The starting design is a helical minibinder of 92 residues that lies against a largely helical surface of a phage lysozyme from Enterobacterales. All structures and binding outcomes described here are computed predictions, not laboratory measurements.

Target sequence: MCATPEIWAAMKVCNGPRQDILISMAYQMGVKGLAKFANTLAFITAGNYTGAAAGMLTSTWAQQTPARAKRHAEVMRTGSFVAYQSVF

Starting binder sequence: SASEISSEEFYKVVEYLRKKTGKKLAKAYDAIFSDGGNIYLFRIMLRELSLAKSKKARKKVVKKYVKKFAKRGVNVKPEDFEDLDDYDFDDN

Backbone model:
Amino acid sequence: MCATPEIWAAMKVCNGPRQDILISMAYQMGVKGLAKFANTLAFITAGNYTGAAAGMLTSTWAQQTPARAKRHAEVMRTGSFVAYQSVF
Amino acid sequence: SASEISSEEFYKVVEYLRKKTGKKLAKAYDAIFSDGGNIYLFRIMLRELSLAKSKKARKKVVKKYVKKFAKRGVNVKPEDFEDLDDYDFDDN
Repeated sequence: MCATPEIWAAMKVCNGPRQDILISMAYQMGVKGLAKFANTLAFITAGNYTGAAAGMLTSTWAQQTPARAKRHAEVMRTGSFVAYQSVF
Repeated sequence: SASEISSEEFYKVVEYLRKKTGKKLAKAYDAIFSDGGNIYLFRIMLRELSLAKSKKARKKVVKKYVKKFAKRGVNVKPEDFEDLDDYDFDDN
């Protein structure tokens, strides 16, 4: 079970692609690091995925790994891996 | 679908891997987690690993998915997955 209630609440409303993005971020920065994205997690829980994606892109994480952050934010916004299909 | 491990189980595996590798992230896992398609393929691989009942069966699964990752341009080797040898998929 997730140790952080806010992360769990966000996970519960996400489809598979969005859940994978949150898990990917937890791998990269740890659960405690992901928990610091309070506004993003709140946007997700409220179903505002566009707001969540914007919040992800304003982070230090996005500054440090901008290409990954852009790809992850687009998946969060759309709920789909469609952007990766267009790369083929 | 039942072809991949649940998100809850995947989260537990990810926590385990992060603890096992410490602060230095394994190059293979970083490549897998950088792309959503690779992440999903990894969840399917983990499902098959959770069902493998012998060391021989696990090696067969690893070999199968190394080939599948290679088809996606992801360079991984069987030894990159050695950290999973001790993970107990039946425990939560």

Binder helix 1 runs from target Q19, past I23, to Y27 and V31. Binder residues V14, R18, L25, Y29 and F33 gather around target Y27, while salt bridges join binder D30 to target R68 and binder R43 to target D20. Each variant is built from, and compared with, the best design so far, called the template.

## Variant 1: R43→H

The change R43→H, in helix 3, is predicted to weaken binding. The arginine lies against target D20 and forms a salt bridge with it, whereas the histidine variant cannot be placed reliably on the target. Histidine is shorter and mostly uncharged, so it probably makes a poor partner for the carboxylate.

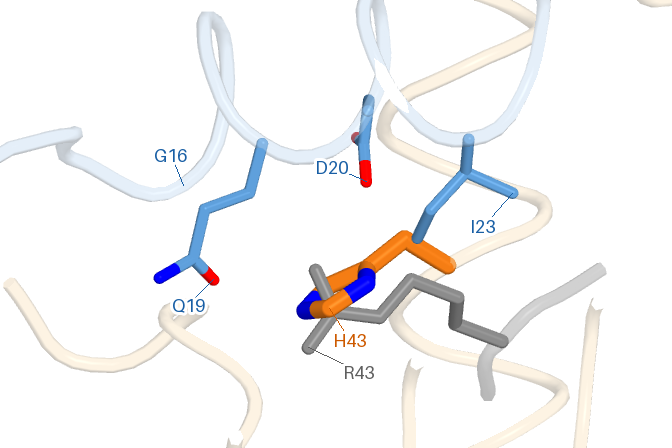
R43→H near target Q19, D20 and I23, with the old side chain in gray, the new one in orange and target residues in blue. Only one of the repeated predictions is pictured each time, with dashes for its possible hydrogen bonds; the text counts only contacts that most of the models share.

## Variant 2: R18→M + Y29→I + I39→L

With R18→M + Y29→I + I39→L, the design scores below the template. Binder R18 normally hydrogen-bonds to the backbone of target Y27 and Q28, while binder Y29 and I39 meet target Y27 and D20, respectively. Methionine cannot supply those bonds, but the variant's binding geometry is uncertain, and any of the changes could contribute.

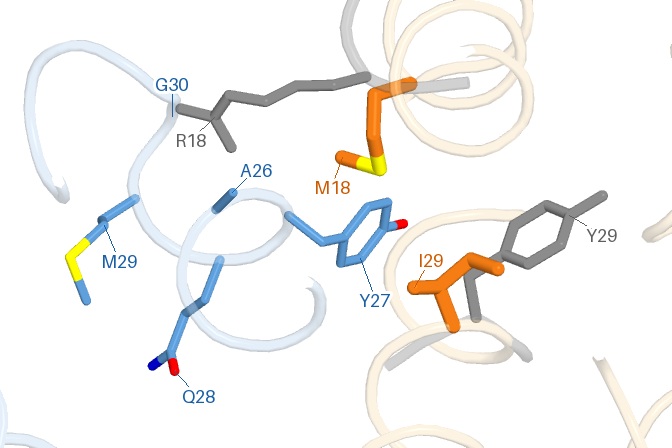
R18→M and Y29→I near target Y27 and Q28, with the variant overlaid on the template's pose.

## Variant 3: S7→A + R18→D + L25→F

The combination S7→A + R18→D + L25→F leaves predicted binding about the same and is not kept. Alanine still touches target Q19 but loses serine's hydrogen bond. Aspartate gives up arginine's backbone bonds and only grazes target G30 and V31, while phenylalanine takes over leucine's contact with target Y27.

Elsewhere, the backbone of binder A26 gains a hydrogen bond to target Y27, and that of binder D30 loses one to target R68. Gains may offset losses, and in this combination R18 is replaceable.

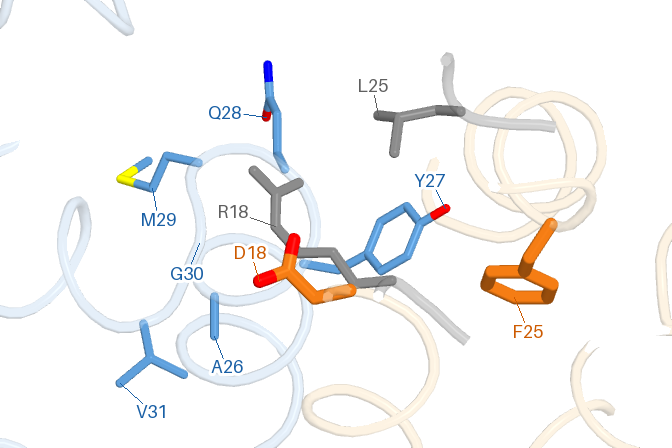
R18→D and L25→F beside the target stretch from A26 to V31.

## Variant 4: L17→M + R18→L + F33→S

After L17→M + R18→L + F33→S, the modelled interaction gets weaker. All three original residues touch target Y27, although binder L17 does so only lightly. No dependable complex emerges, but losing both arginine's hydrogen bonds and phenylalanine's ring plausibly leaves that tyrosine poorly held.

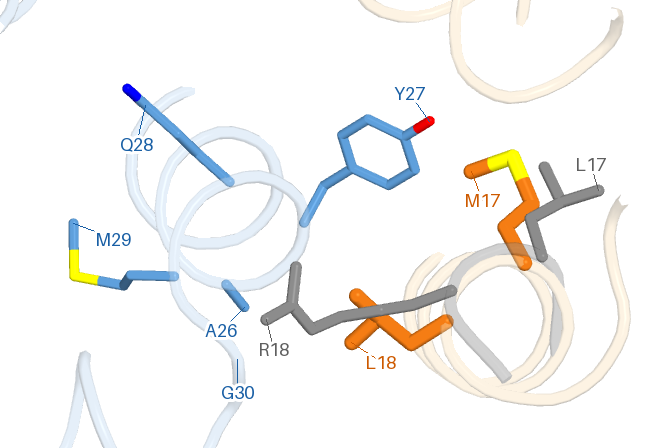
L17→M and R18→L near target Y27 and Q28, superimposed on the template's pose.

## Variant 5: E15→I + L17→F

The helix 1 pair E15→I + L17→F scores below the template. Beforehand, binder E15 rests on target V31 and binder L17 skims target Y27; afterwards, the binder's position is uncertain. Isoleucine beside valine and phenylalanine beside tyrosine both look chemically reasonable, so the contacts do not explain the result.

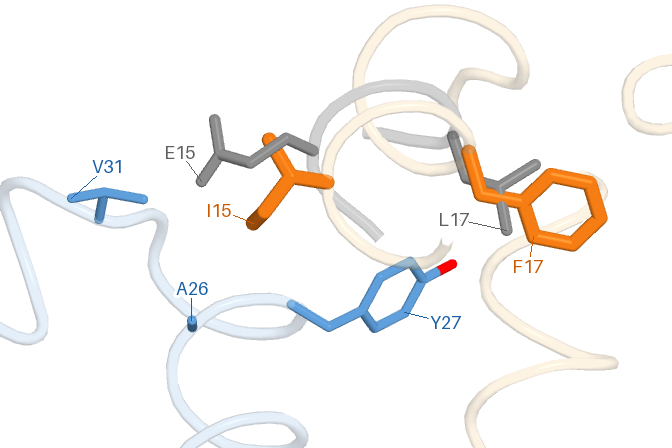
E15→I and L17→F with target A26, Y27 and V31.

## Variant 6: R18→F

On its own, R18→F is predicted to weaken binding. Arginine reaches from helix 1 along target Y27 to G30, donating hydrogen bonds to the backbone, whereas the phenylalanine variant has no well-defined placement. Since aspartate is tolerated in variant 3, lost bonds may be only part of the cause: a bulky nonpolar ring may also suit this polar backbone poorly.

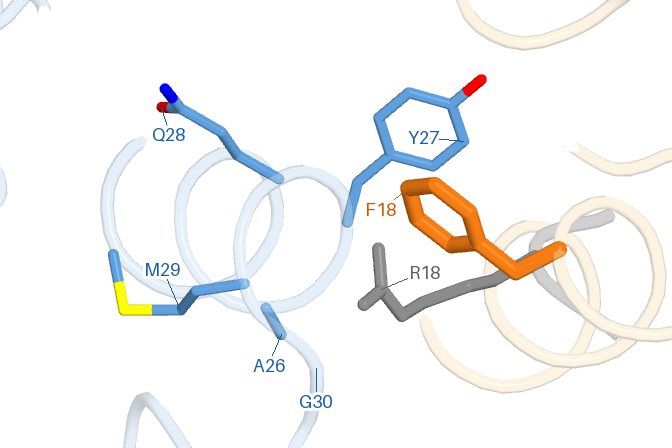
R18→F beside target A26 to G30, with the variant laid over the template's pose.

## Variant 7: F33→Y

The modelled interaction gets weaker with F33→Y, in helix 2. Binder F33 sits against target S24 and Y27, with a backbone hydrogen bond to the serine. Tyrosine adds only a hydroxyl, yet the complex is no longer modelled with confidence. The site may lack room or a bonding partner for that group.

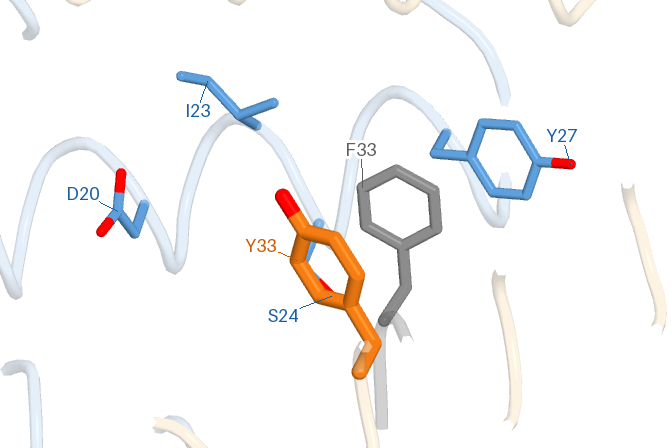
F33→Y among target D20, I23, S24 and Y27.

## Variant 8: V14→Y + A26→M + G36→I

Together, V14→Y + A26→M + G36→I are predicted to weaken binding. Binder V14 fits against target I23 and Y27, binder A26 brushes that same tyrosine, and binder G36 lies just within reach of target F81 and Y84. Every change adds bulk, so crowding is plausible, though there is no trustworthy structure to locate it.

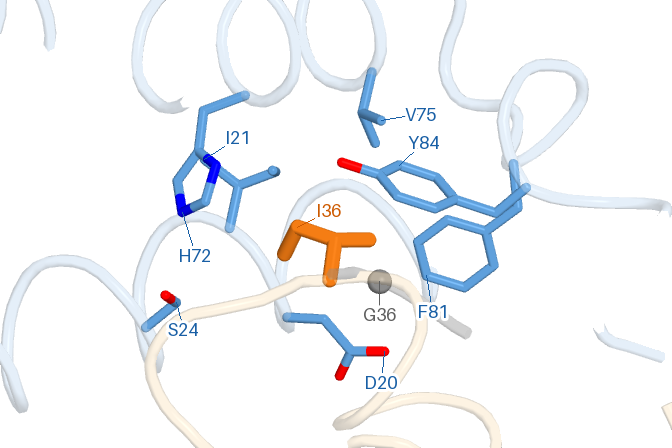
G36→I with target I21, V75, F81 and Y84 among its neighbours.

## Variant 9: E8→W + Y29→L

A design carrying E8→W + Y29→L scores about level with the template, which remains the starting design. Binder E8 contacts target W8, but the tryptophan replacing it only glances off target C2. Leucine preserves the contact with target Y27, suggesting that binder position 29 need not be aromatic. Binder Y11 and L25 lose touch with target V31 and Y27, respectively, at no evident net cost.

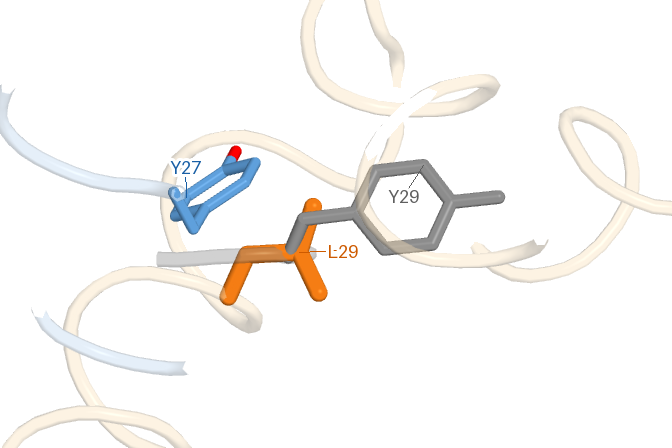
Y29→L next to target Y27.

## Variant 10: F10→V

With F10→V, in helix 1, the variant scores below the template. The phenylalanine ring leans on target I23, and with valine the binder finds no clear seat. A short, β-branched side chain may fail to span the gap, and it is also less favorable in a helix.

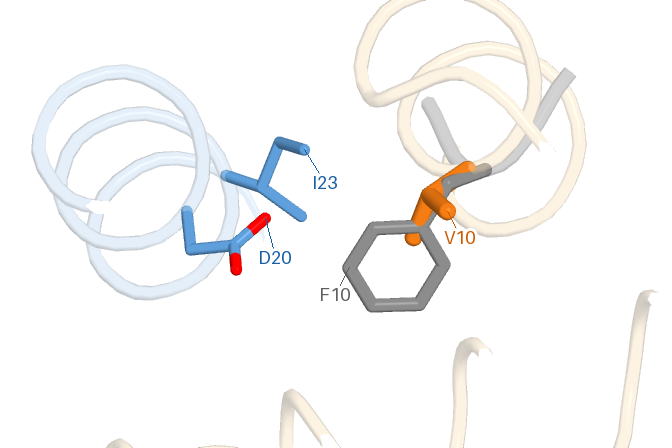
F10→V opposite target D20 and I23.

## Variant 11: G36→P

The change G36→P, at the start of helix 3, is predicted to strengthen binding. Where glycine hardly reaches target F81 and Y84, proline nestles against both, as well as target R71 and V75. Binder F10 also gains contact with target D20, and binder S34 with target R68.

Proline is well tolerated at the beginning of a helix, and here it probably supplies compact nonpolar surface while stiffening the backbone. This variant becomes the template.

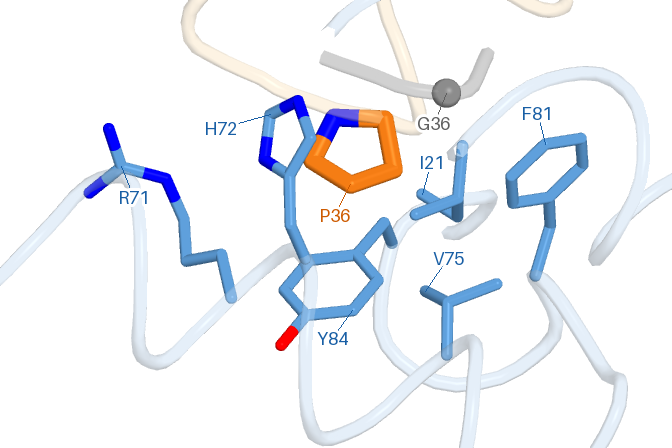
G36→P with target R71, V75, F81 and Y84.

## Variant 12: Y40→R

Predicted binding is essentially unchanged by Y40→R, in helix 3, so tyrosine stays. In the current template, its ring meets target F81, Q85 and F88, of which arginine retains only F81. The broader aromatic contact therefore seems to contribute little.

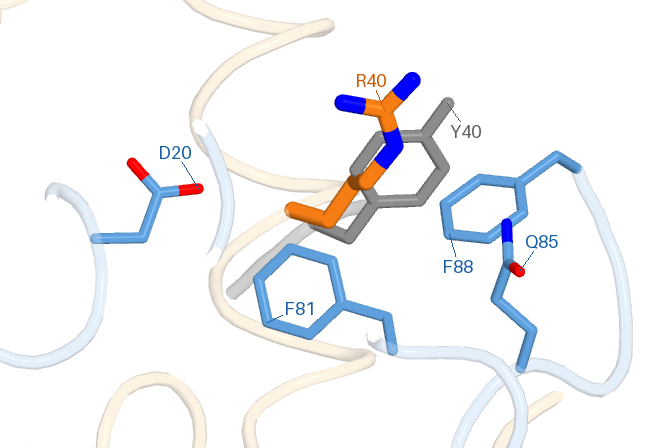
Y40→R near target F81, Q85 and F88.

## Variant 13: Y11→L

With Y11→L, in helix 1, the modelled interaction gets much stronger. In the template, tyrosine lies against target M1 and I23; leucine instead engages target W8. Binder E8 gains contact with that tryptophan, binder E15 with target V31, and binder R18 regains its hydrogen bond to the target Q28 backbone. Binder F10 and R43 lose some contact with target D20, although the salt bridge survives.

The smaller, nonpolar leucine probably lets the whole helix settle more comfortably. The change is carried forward.

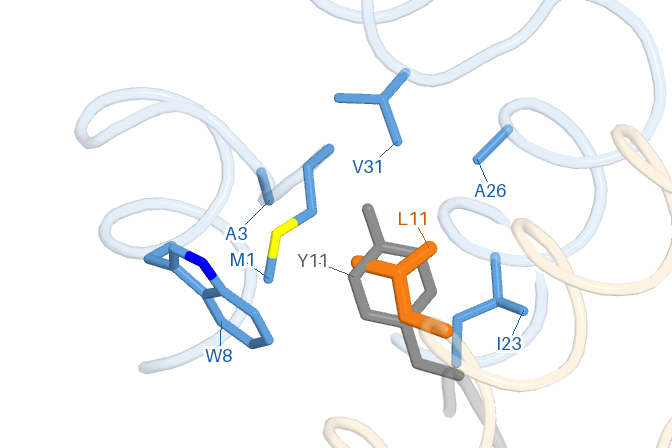
Y11→L among target M1, W8, I23 and V31.

## Variant 14: I39→L

The helix 3 change I39→L scores below the new template. Isoleucine touches target D20 and S24, but leucine reaches only D20, and binder R18 loses its bond to the target Q28 backbone. Because these side chains are isomers, the likely cause is shape: branching close to the backbone appears to fit better here.

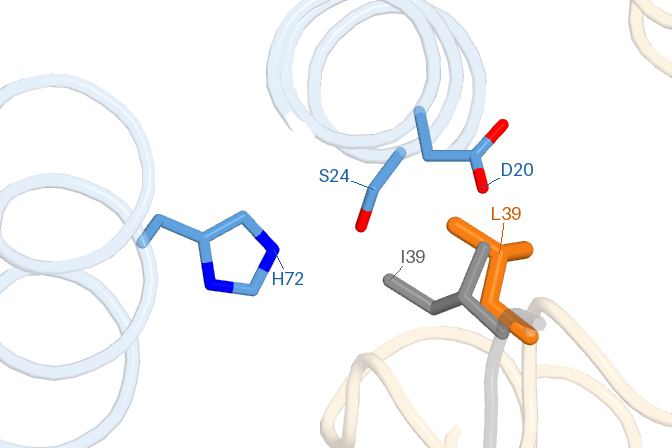
I39→L beside target D20, S24 and H72.

## Variant 15: R18→T + D30→T + R43→P

Combining R18→T + D30→T + R43→P is predicted to weaken binding greatly. The original side chains supply hydrogen bonds to the target backbone at Y27 and Q28 and salt bridges to target R68 and D20. Their replacements are short and uncharged, and proline may also distort helix 3. No credible bound arrangement results, and the effects cannot be separated.

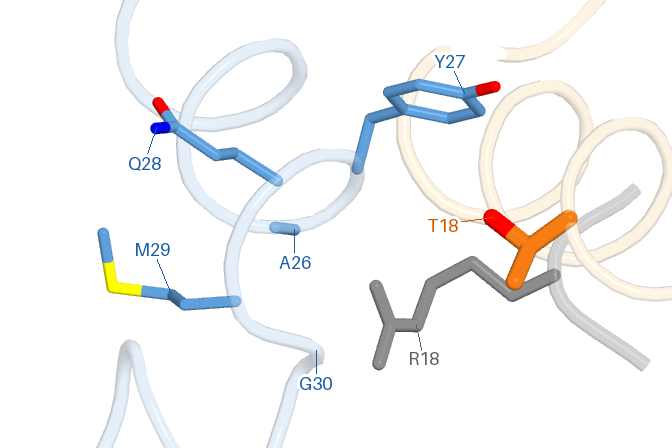
R18→T near target Y27, Q28 and G30, superimposed on the template's pose.

## Variant 16: E8→K + F10→L + T21→Q

The helix 1 set E8→K + F10→L + T21→Q scores above the template and replaces it. Lysine keeps the contact with target W8, leucine keeps that with target I23, and glutamine hydrogen-bonds to target Y27 where threonine had no lasting contact. Leucine's longer reach may distinguish it from the valine of variant 10.

Binder V14 gains target A26, and binder F33 gains target I23 while losing packing with target S24 and a backbone bond to target H72. Binder R18 releases target Q28. No single change can be credited.

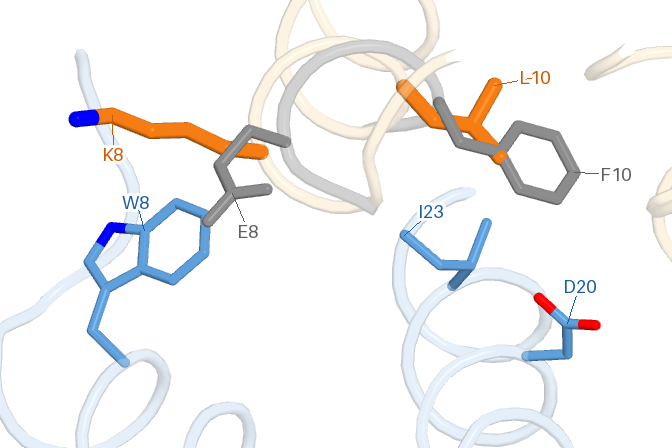
E8→K and F10→L with target W8, D20 and I23.

## Variant 17: Q21→S + D35→S

Following Q21→S + D35→S, the modelled interaction gets stronger, and both changes are kept. Binder S21 abandons glutamine's hydrogen bond to target Y27, so that bond appears dispensable. In the loop before helix 3, S35 lightly touches target F81, where aspartate had no steady partner.

Binder P36 gains contact with target D20 and I21, and binder R18 recovers its bond to the target Q28 backbone. The benefit may come from this subtle reseating, though neither change is tested alone.

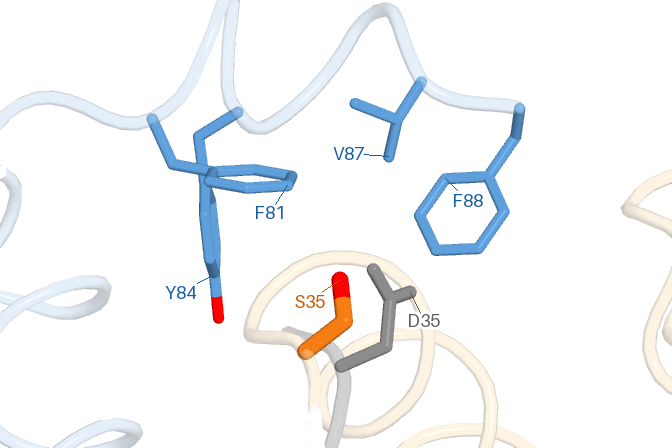
D35→S near target F81, Y84, V87 and F88.

## What the target wants from a binder

Variant 17 is the best design overall and scores far above the start, with a confidently predicted interface. Its net changes are E8→K + F10→L + Y11→L + T21→S + D35→S + G36→P.

Final binder sequence: SASEISSKELLKVVEYLRKKSGKKLAKAYDAIFSSPGNIYLFRIMLRELSLAKSKKARKKVVKKYVKKFAKRGVNVKPEDFEDLDDYDFDDN

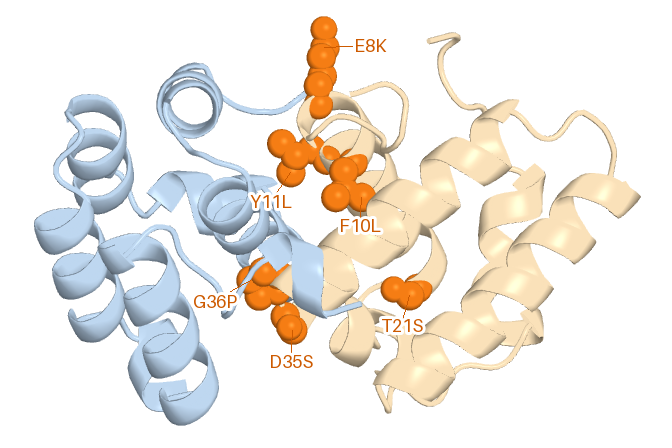
The final complex, with the target in pale blue, the binder in pale orange and side chains that differ from the start as orange spheres.

The predictions favor a closely fitted nonpolar face over target M11, I23, A26 and Y27, formed by binder L10, L11, V14 and F33, with L25 and Y29 flanking the target tyrosine. Leucine at binder position 11 gives the largest predicted gain. On helix 3, they favor proline at 36, against target I21, F81 and Y84, and isoleucine at 39, against target D20 and S24.

Around this core, the favored design pairs binder R43 with target D20, binder D30 with target R68, and binder R18 with the target backbone at Y27 and Q28. Single changes support keeping both arginines, whereas D30 is never varied alone. Binder positions 7, 8, 21, 25, 29 and 40 appear more permissive, mostly on the evidence of combined changes.

The predictions disfavor valine at binder position 10, phenylalanine at 18, tyrosine at 33, leucine at 39 and histidine at 43, and especially the joint replacement of R18, D30 and R43 with short, neutral residues. Overall, they reward side chains of matching shape more than added bulk or hydrophobicity.